Side-chain substitutions in a nanobody against CutA

The target was the divalent-cation tolerance protein CutA from Pseudomonadota: MVEEADEPVFIYTTFATREAAAQVGGQLVEERVAACVNIYPGMVSIYSWEGTLEQAEEVGMLVKTRRARAEEAVAALERLHPYDTPAVLVIPTSGGSDNYRRWIKAMTEPAAEPPAAMEPGSESGPDGP

The starting nanobody, numbered sequentially along its chain, was: QVQLQESGGGLVQPGGSLRLSCAASGFTIRDYAMSWVRQAPGEGREWVSAIKRKTGNTYYADSVKGRFTIARDNVKNTLYLLMDSLKSDDTAVYYCARNLRKNVFDISRAIWGQGTQVTVSS

Here is the predicted structure of the unmutated complex.
């Protein structure tokens, strides 16, 4: 029923602001390369960039998609992301609820045809967290 | 010595076009994210456009999207801003900047040129 290509993956990335994360996350969902995104404000990041040790408040974002769409989602993140070299890391899953995995697949099917591509009876998964 | 020298500004009527140039010396522009930033009279600096280092992905402020094009010539080590459909609101001093923050919209540590004046007046 759920093939390896349909198994969920997370993509972890970070932003400077919630607004930037919401804008990019919304676009990933609209392009159907992500089923949803979860945005986590209140993060402190410590890193070295161009020779300077920096400490900054950042926002984490977890992108939920499936293995078959992961490369496209990564490419979209790199295109859309405001960072010069953004964190974009794919995290595999080892399983999950059948209903939620089916929902992720349904939300990440390409919109190849006008309106008729969405079949009645596709289950909506629970939204975020 | 890192230097950025802007040129190509001037007086233009609304709807007109200009091409700004930024000659870089002392570093290779391909190795850094580069930006155009503008400052209107009495205003703070406003980020206009950026281009990422290796990938060359480009970004634009909503106010200029569709009208301005950022480009670079790695052979001449020069950054360009092609400005079309200019409006009076585009009147500002335009600066070329070498980004030093990972967020290309964050210009707080940028290295700046001297700027070139663009005036759009009917």
């Amino acid at each position: 029923m759920v093939e390896e290509a349909d198994e969920p993956v997370f993509i972890y990335t970070t932003f400077a602001t919630r607004e930037a994360a919401a804008q990019v996350g919304g676009q990933l969902v609209e392009e159907r390369v992500a089923a949803c995104v979860n945005i986590y404000p209140g993060m402190v990041s410590i890193y070295s960039w161009e020779g300077t040790l920096e400490q900054a408040e950042e926002v984490g974002m977890l992108v939920k998609t499936r293995r078959a769409r992961a490369e496209e989602a990564v490419a979209a993140l790199e295109r859309l992301h405001p960072y010069d070299t953004p964190a974009v890391l794919v995290i595999p899953t080892s399983g999950g609820s059948d209903n939620y995995r089916r929902w992720i697949k349904a939300m990440t099917e390409p919109a190849a045809e006008p309106p008729a591509a969405m079949e009645p009876g596709s289950e909506s998964g629970p939204d975020g967290p | 010595q890192v230097q950025l020298q802007e040129s190509g500004g001037g007086l233009v009527q609304p709807g007109g076009s200009l091409r700004l140039s930024c000659a870089a010396s002392g570093f290779t522009i391909r190795d850094y994210a580069m930006s155009w930033v503008r400052q209107a009279p009495g205003e703070g600096r406003e980020w206009v456009s950026a281009i990422k280092r290796k990938t060359g992905n480009t970004y634009y402020a909503d106010s200029v999207k569709g009208r301005f094009t950022i480009a670079r010539d790695n052979v001449k080590n020069t950054l360009y801003l092609l400005m079309d459909s200019l409006k009076s609101d585009d009147t500002a001093v335009y600066y070329c900047a070498r980004n030093l923050r990972k967020n290309v919209f964050d210009i707080s540590r940028a290295i700046w040129g001297q700027g070139t004046q663009v005036t759009v007046s009917s």

Nothing was measured in a laboratory; all structures and outcomes were computed predictions.

The first variant changed Tyr59 to Asn in the binder's CDR2. The tyrosine had hydrogen-bonded to the target backbone at Glu78, Arg79 and His81 and rested against Arg79. In the prediction, the variant seemed to bind about as strongly as the parent sequence, which was retained. Asn59 bonded to the backbone of target Leu80, and binder Asn57 to that of Glu78, perhaps making up for the lost contacts.

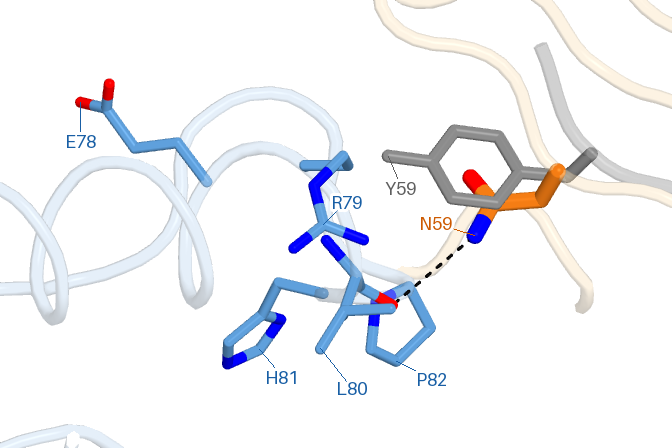
Tyr59 to Asn, with the old side chain in gray, the new in orange and target Glu78 through Pro82 in blue. Dashes in these pictures mark polar contacts in a single prediction; the text goes by what most predictions agree on, which may be fewer bonds.

Val104 to Ile enlarged a CDR3 residue that lay against target Pro82 and Asp84 and shared a main-chain hydrogen bond with Pro82. In silico, affinity was on par with the parent sequence, and valine stayed. Isoleucine kept the bond and the Asp84 contact but lost the packing against Pro82, while binder Leu100 met target Glu50. A main-chain bond could presumably be made equally well by either residue.

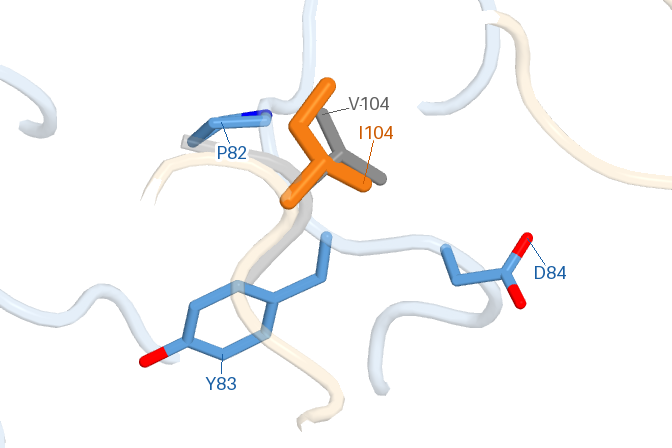
Val104 to Ile, beside target Pro82, Tyr83 and Asp84.

Arg53 to His replaced a CDR2 residue that formed salt bridges with target Glu50 and Asp84, and also held Asp84 through packing and a backbone hydrogen bond. The histidine form was predicted to grip less tightly and was dropped. It could not be placed reliably, but a shorter, mostly neutral side chain would be unlikely to bridge those carboxylates.

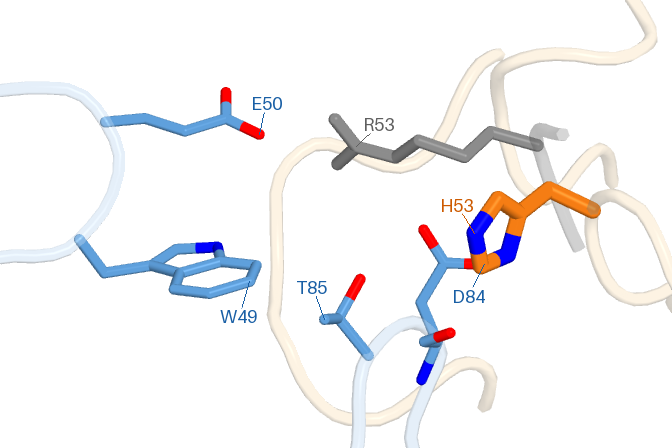
Arg53 to His, with target Trp49, Glu50, Asp84 and Thr85.

Lys52 to Asn altered the neighboring CDR2 residue, which leaned on target Asp84 and hydrogen-bonded to the backbone of Glu78, His81 and Tyr83, where a helix gives way to a loop. Predicted affinity probably sank below that of the parent sequence, so lysine remained. No dependable binding geometry emerged. Asparagine may have been too short to reach the carbonyls and too polar to compensate by packing.

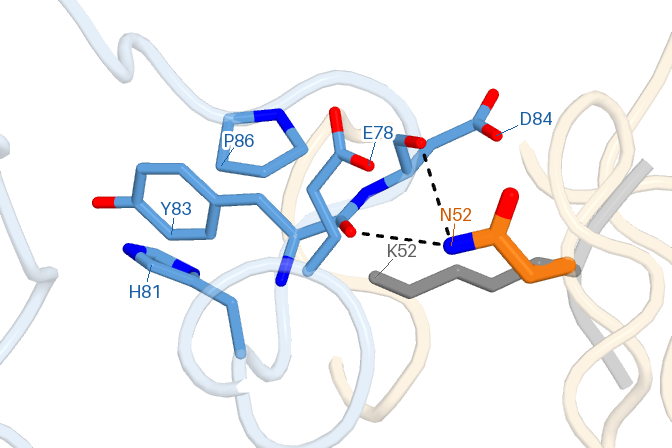
Lys52 to Asn, near target Glu78, His81, Tyr83 and Asp84.

Lys52 to His put a ring in place of the same lysine, with its backbone bonds and Asp84 contact. As modelled, this variant seemed to bind less strongly than the parent sequence and was set aside. Its contacts were uncertain, though a rigid, polar imidazole plausibly imitated neither lysine's charged tip nor its aliphatic stem.

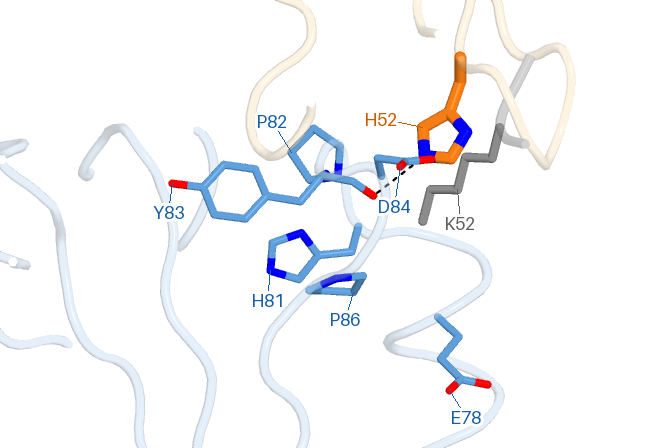
Lys52 to His, near target Glu78, His81, Pro82, Tyr83 and Asp84.

Lys102 to Val changed a CDR3 residue that lay against target Tyr47, Trp49 and Tyr83, formed a salt bridge with Glu58 and shared a main-chain bond with Asp84. Computed affinity declined relative to the parent sequence, which was kept. The complex was too uncertain to read. Lysine likely suited this site because its long chain could run along aromatic rings and deliver a charge, which valine could not do.

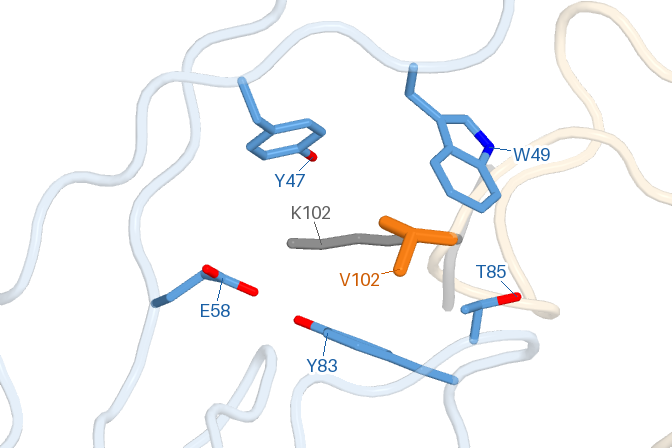
Lys102 to Val, among target Tyr47, Trp49, Glu58 and Tyr83.

Tyr59 to Arg returned to the CDR2 tyrosine that touched target Arg79 and bonded to the backbone around the helix end. This form was predicted to grip more tightly and became the parent sequence. Arg59 bonded to the backbone of target Leu80 and His81. Binder Asn57 gained a bond to the Glu78 backbone and binder Leu100 met Glu50, while binder Val104 lost its packing against Pro82. The exposed carbonyls at a helix's C-terminal end generally welcome positive charge, which may explain why arginine helped where asparagine had not.

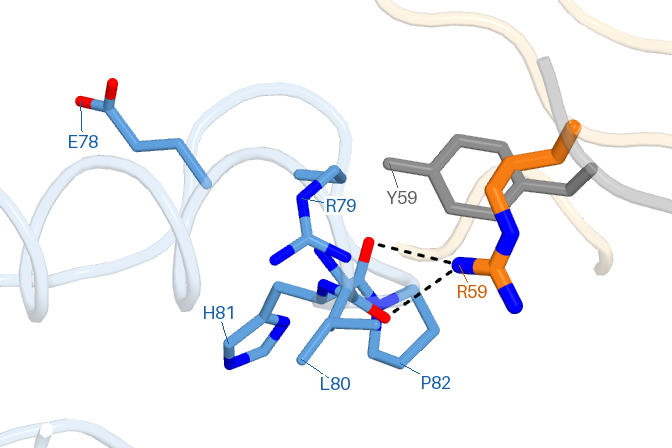
Tyr59 to Arg, alongside target Glu78 through Pro82.

Lys102 to Thr placed a small polar residue where the CDR3 lysine had met the target's aromatic cluster and Glu58. Modelled affinity probably sank far below that of the parent sequence, and the variant was discarded. No trustworthy arrangement was found. Like valine, threonine is short, branched and uncharged, suggesting that a hydroxyl could not replace reach and charge.

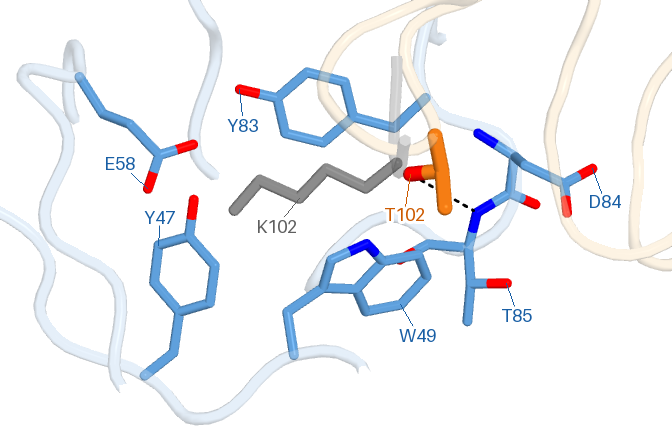
Lys102 to Thr, among target Tyr47, Trp49, Glu58, Tyr83 and Asp84.

Lys52 to Ile removed the CDR2 amine that bonded to the backbone of target Glu78, His81 and Tyr83. The variant seemed, by prediction, to bind about as strongly as the parent sequence and was not adopted. Ile52 kept only the packing against Asp84, while binder Arg59 traded its Leu80 bond for bonds to the Glu78 and Arg79 backbone. Binder Arg53 lost its backbone bond to Asp84, and binder Leu100 left Glu50. Aliphatic packing and help from Arg59, absent from the asparagine and histidine variants, may have offset the losses.

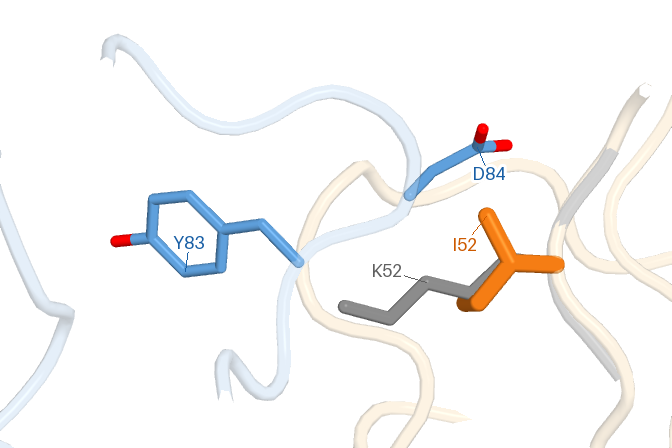
Lys52 to Ile, with the old binder laid onto the new pose, beside target Tyr83 and Asp84.

Leu100 to Asn made a polar residue of the CDR3 leucine resting on target Glu50. Predicted affinity probably stayed level with the parent sequence, and leucine was retained. Asn100 only grazed target Trp49 and Glu50, implying that the leucine's contact had contributed little.

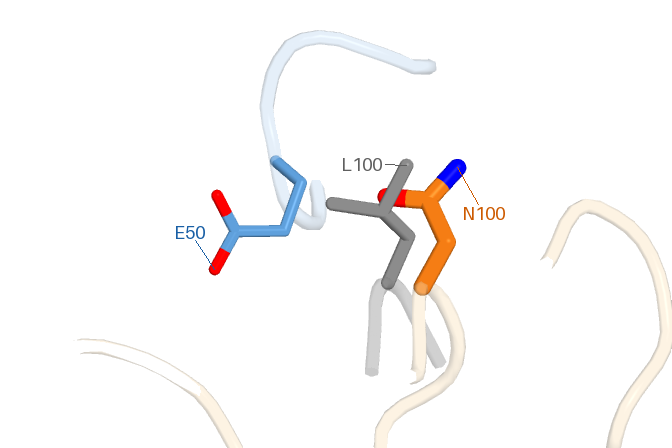
Leu100 to Asn, next to target Glu50.

Phe105 to Glu exchanged a CDR3 ring that sat against target Pro82 for a carboxylate. In silico, affinity improved over the parent sequence, and the substitution was carried forward. Glu105 scarcely reached Pro82. Binder Arg59 now lay against His81 and Pro82, giving up its His81 hydrogen bond, and binder Leu100 lost contact with Glu50. The benefit may have been indirect, with removal of the ring letting Arg59 settle against the target loop.

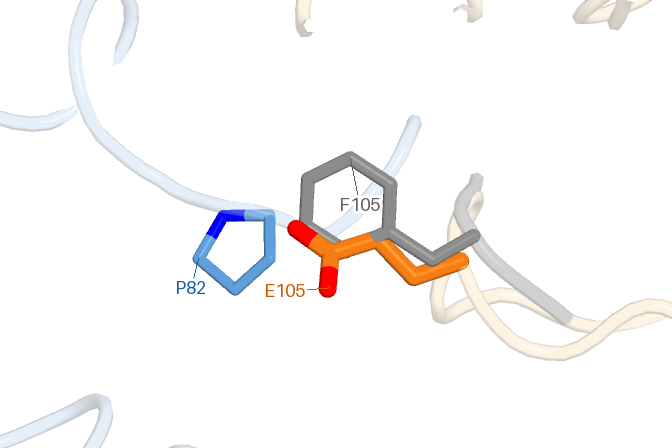
Phe105 to Glu, next to target Pro82.

Glu105 to Trp put a large ring at that same position, where glutamate only brushed target Pro82. This form was predicted to grip far less tightly, so glutamate stayed. Trp105 found no consistent partner on the target. Binder Arg59 reverted from packing against His81 to bonding with its backbone, and binder Lys52 lost its packing against Tyr83. The result fitted the idea that aromatic bulk here disturbed neighboring contacts, though loss of the charge may also have mattered.

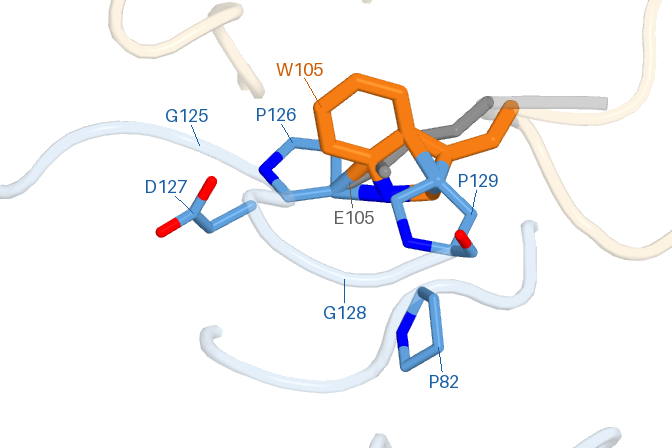
Glu105 to Trp, with the old binder laid onto the new pose, showing target Pro82 and Gly125 through Pro129.

Tyr32 to His changed a CDR1 residue in only glancing contact with target Glu50. The variant seemed in the model to bind more strongly, and it became the parent sequence. His32 was similarly peripheral, although binder Leu100 regained its contact with Glu50. These contacts did not clearly explain the gain.

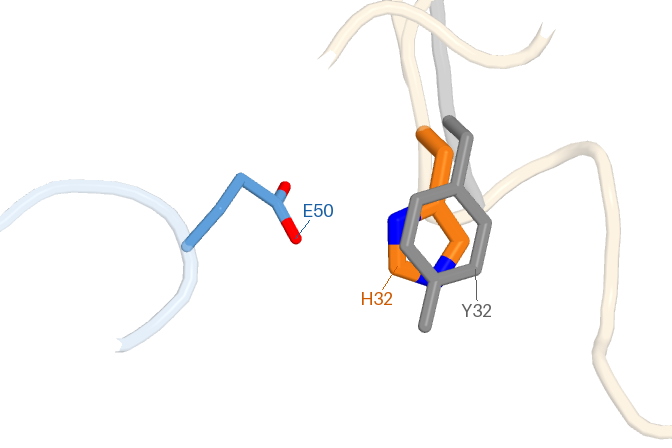
Tyr32 to His, near target Glu50.

Leu100 to Tyr enlarged the CDR3 residue lying against target Glu50. Computed affinity declined relative to the parent sequence, and leucine was kept. Tyr100 made a backbone hydrogen bond to target Trp49 and also bonded to Glu54, but binder Arg109 lost its salt bridge with Glu54 and its bond to Thr52. The tyrosine apparently displaced interactions worth more than its own.

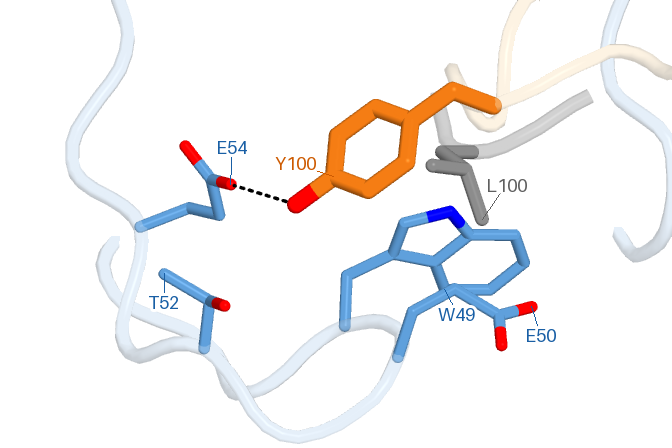
Leu100 to Tyr, with target Trp49, Glu50, Thr52 and Glu54.

Lys52 to Tyr replaced the CDR2 lysine, which by then lay against target Tyr83 and Asp84 while bonding to the backbone of Glu78, His81 and Tyr83. The tyrosine form was predicted to grip less tightly and was not retained. It preserved the packing but bonded only to His81. A neutral hydroxyl on a bulky ring presumably suited the clustered carbonyls less well than a flexible amine, and was harder to accommodate than isoleucine.

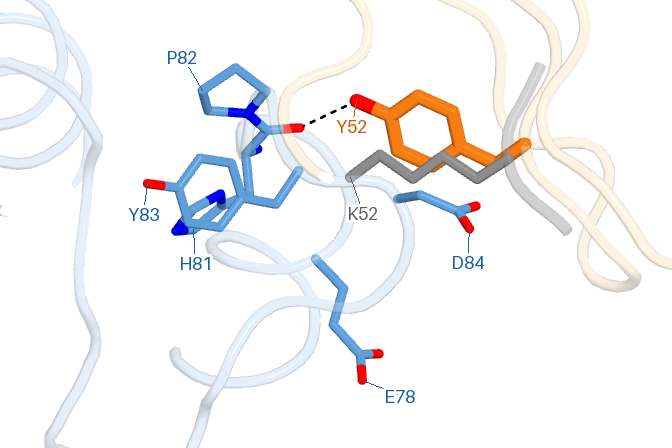
Lys52 to Tyr, near target Glu78 and His81 through Asp84.

The best design combined Tyr59 to Arg, Phe105 to Glu and Tyr32 to His. Its predicted binding was far better than that of the starting nanobody, and its interface was modelled with moderate confidence. Its sequence was: QVQLQESGGGLVQPGGSLRLSCAASGFTIRDHAMSWVRQAPGEGREWVSAIKRKTGNTRYADSVKGRFTIARDNVKNTLYLLMDSLKSDDTAVYYCARNLRKNVEDISRAIWGQGTQVTVSS

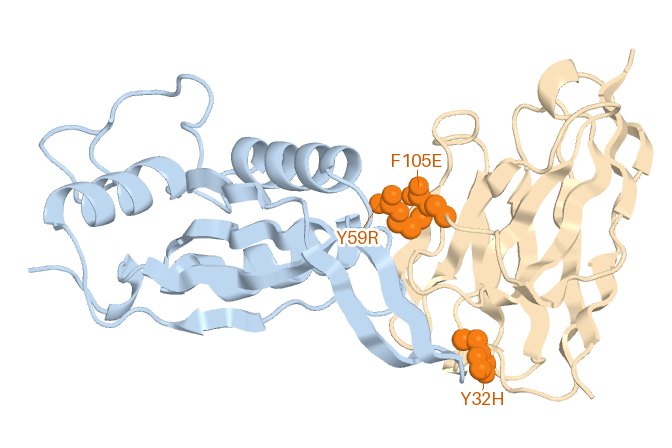
The final complex, with the target in pale blue, the binder in pale orange and the side chains that differ from the start as orange spheres.

Overall, the predictions favored long, positively charged binder side chains facing the target's carboxylates and backbone carbonyls. Binder Lys102 lay along target Tyr47, Trp49 and Tyr83 and paired with Glu58, while binder Arg53 bridged Glu50 and Asp84. Binder Lys52, Asn57 and Arg59 engaged the backbone around the helix end, and binder Arg101 and Arg109, never themselves varied, paired with Glu54. Position 104 of the binder accepted valine or isoleucine, and at its margins glutamate was preferred at 105 and histidine at 32.

Within the binder, the predictions disfavored short, uncharged residues at 102, histidine at 53, and asparagine or rings at 52, where isoleucine was the only replacement tolerated, and was tested only alongside Arg59. They also argued against aromatic bulk at 100 and 105, where a large ring appeared to cost neighboring residues more than it added.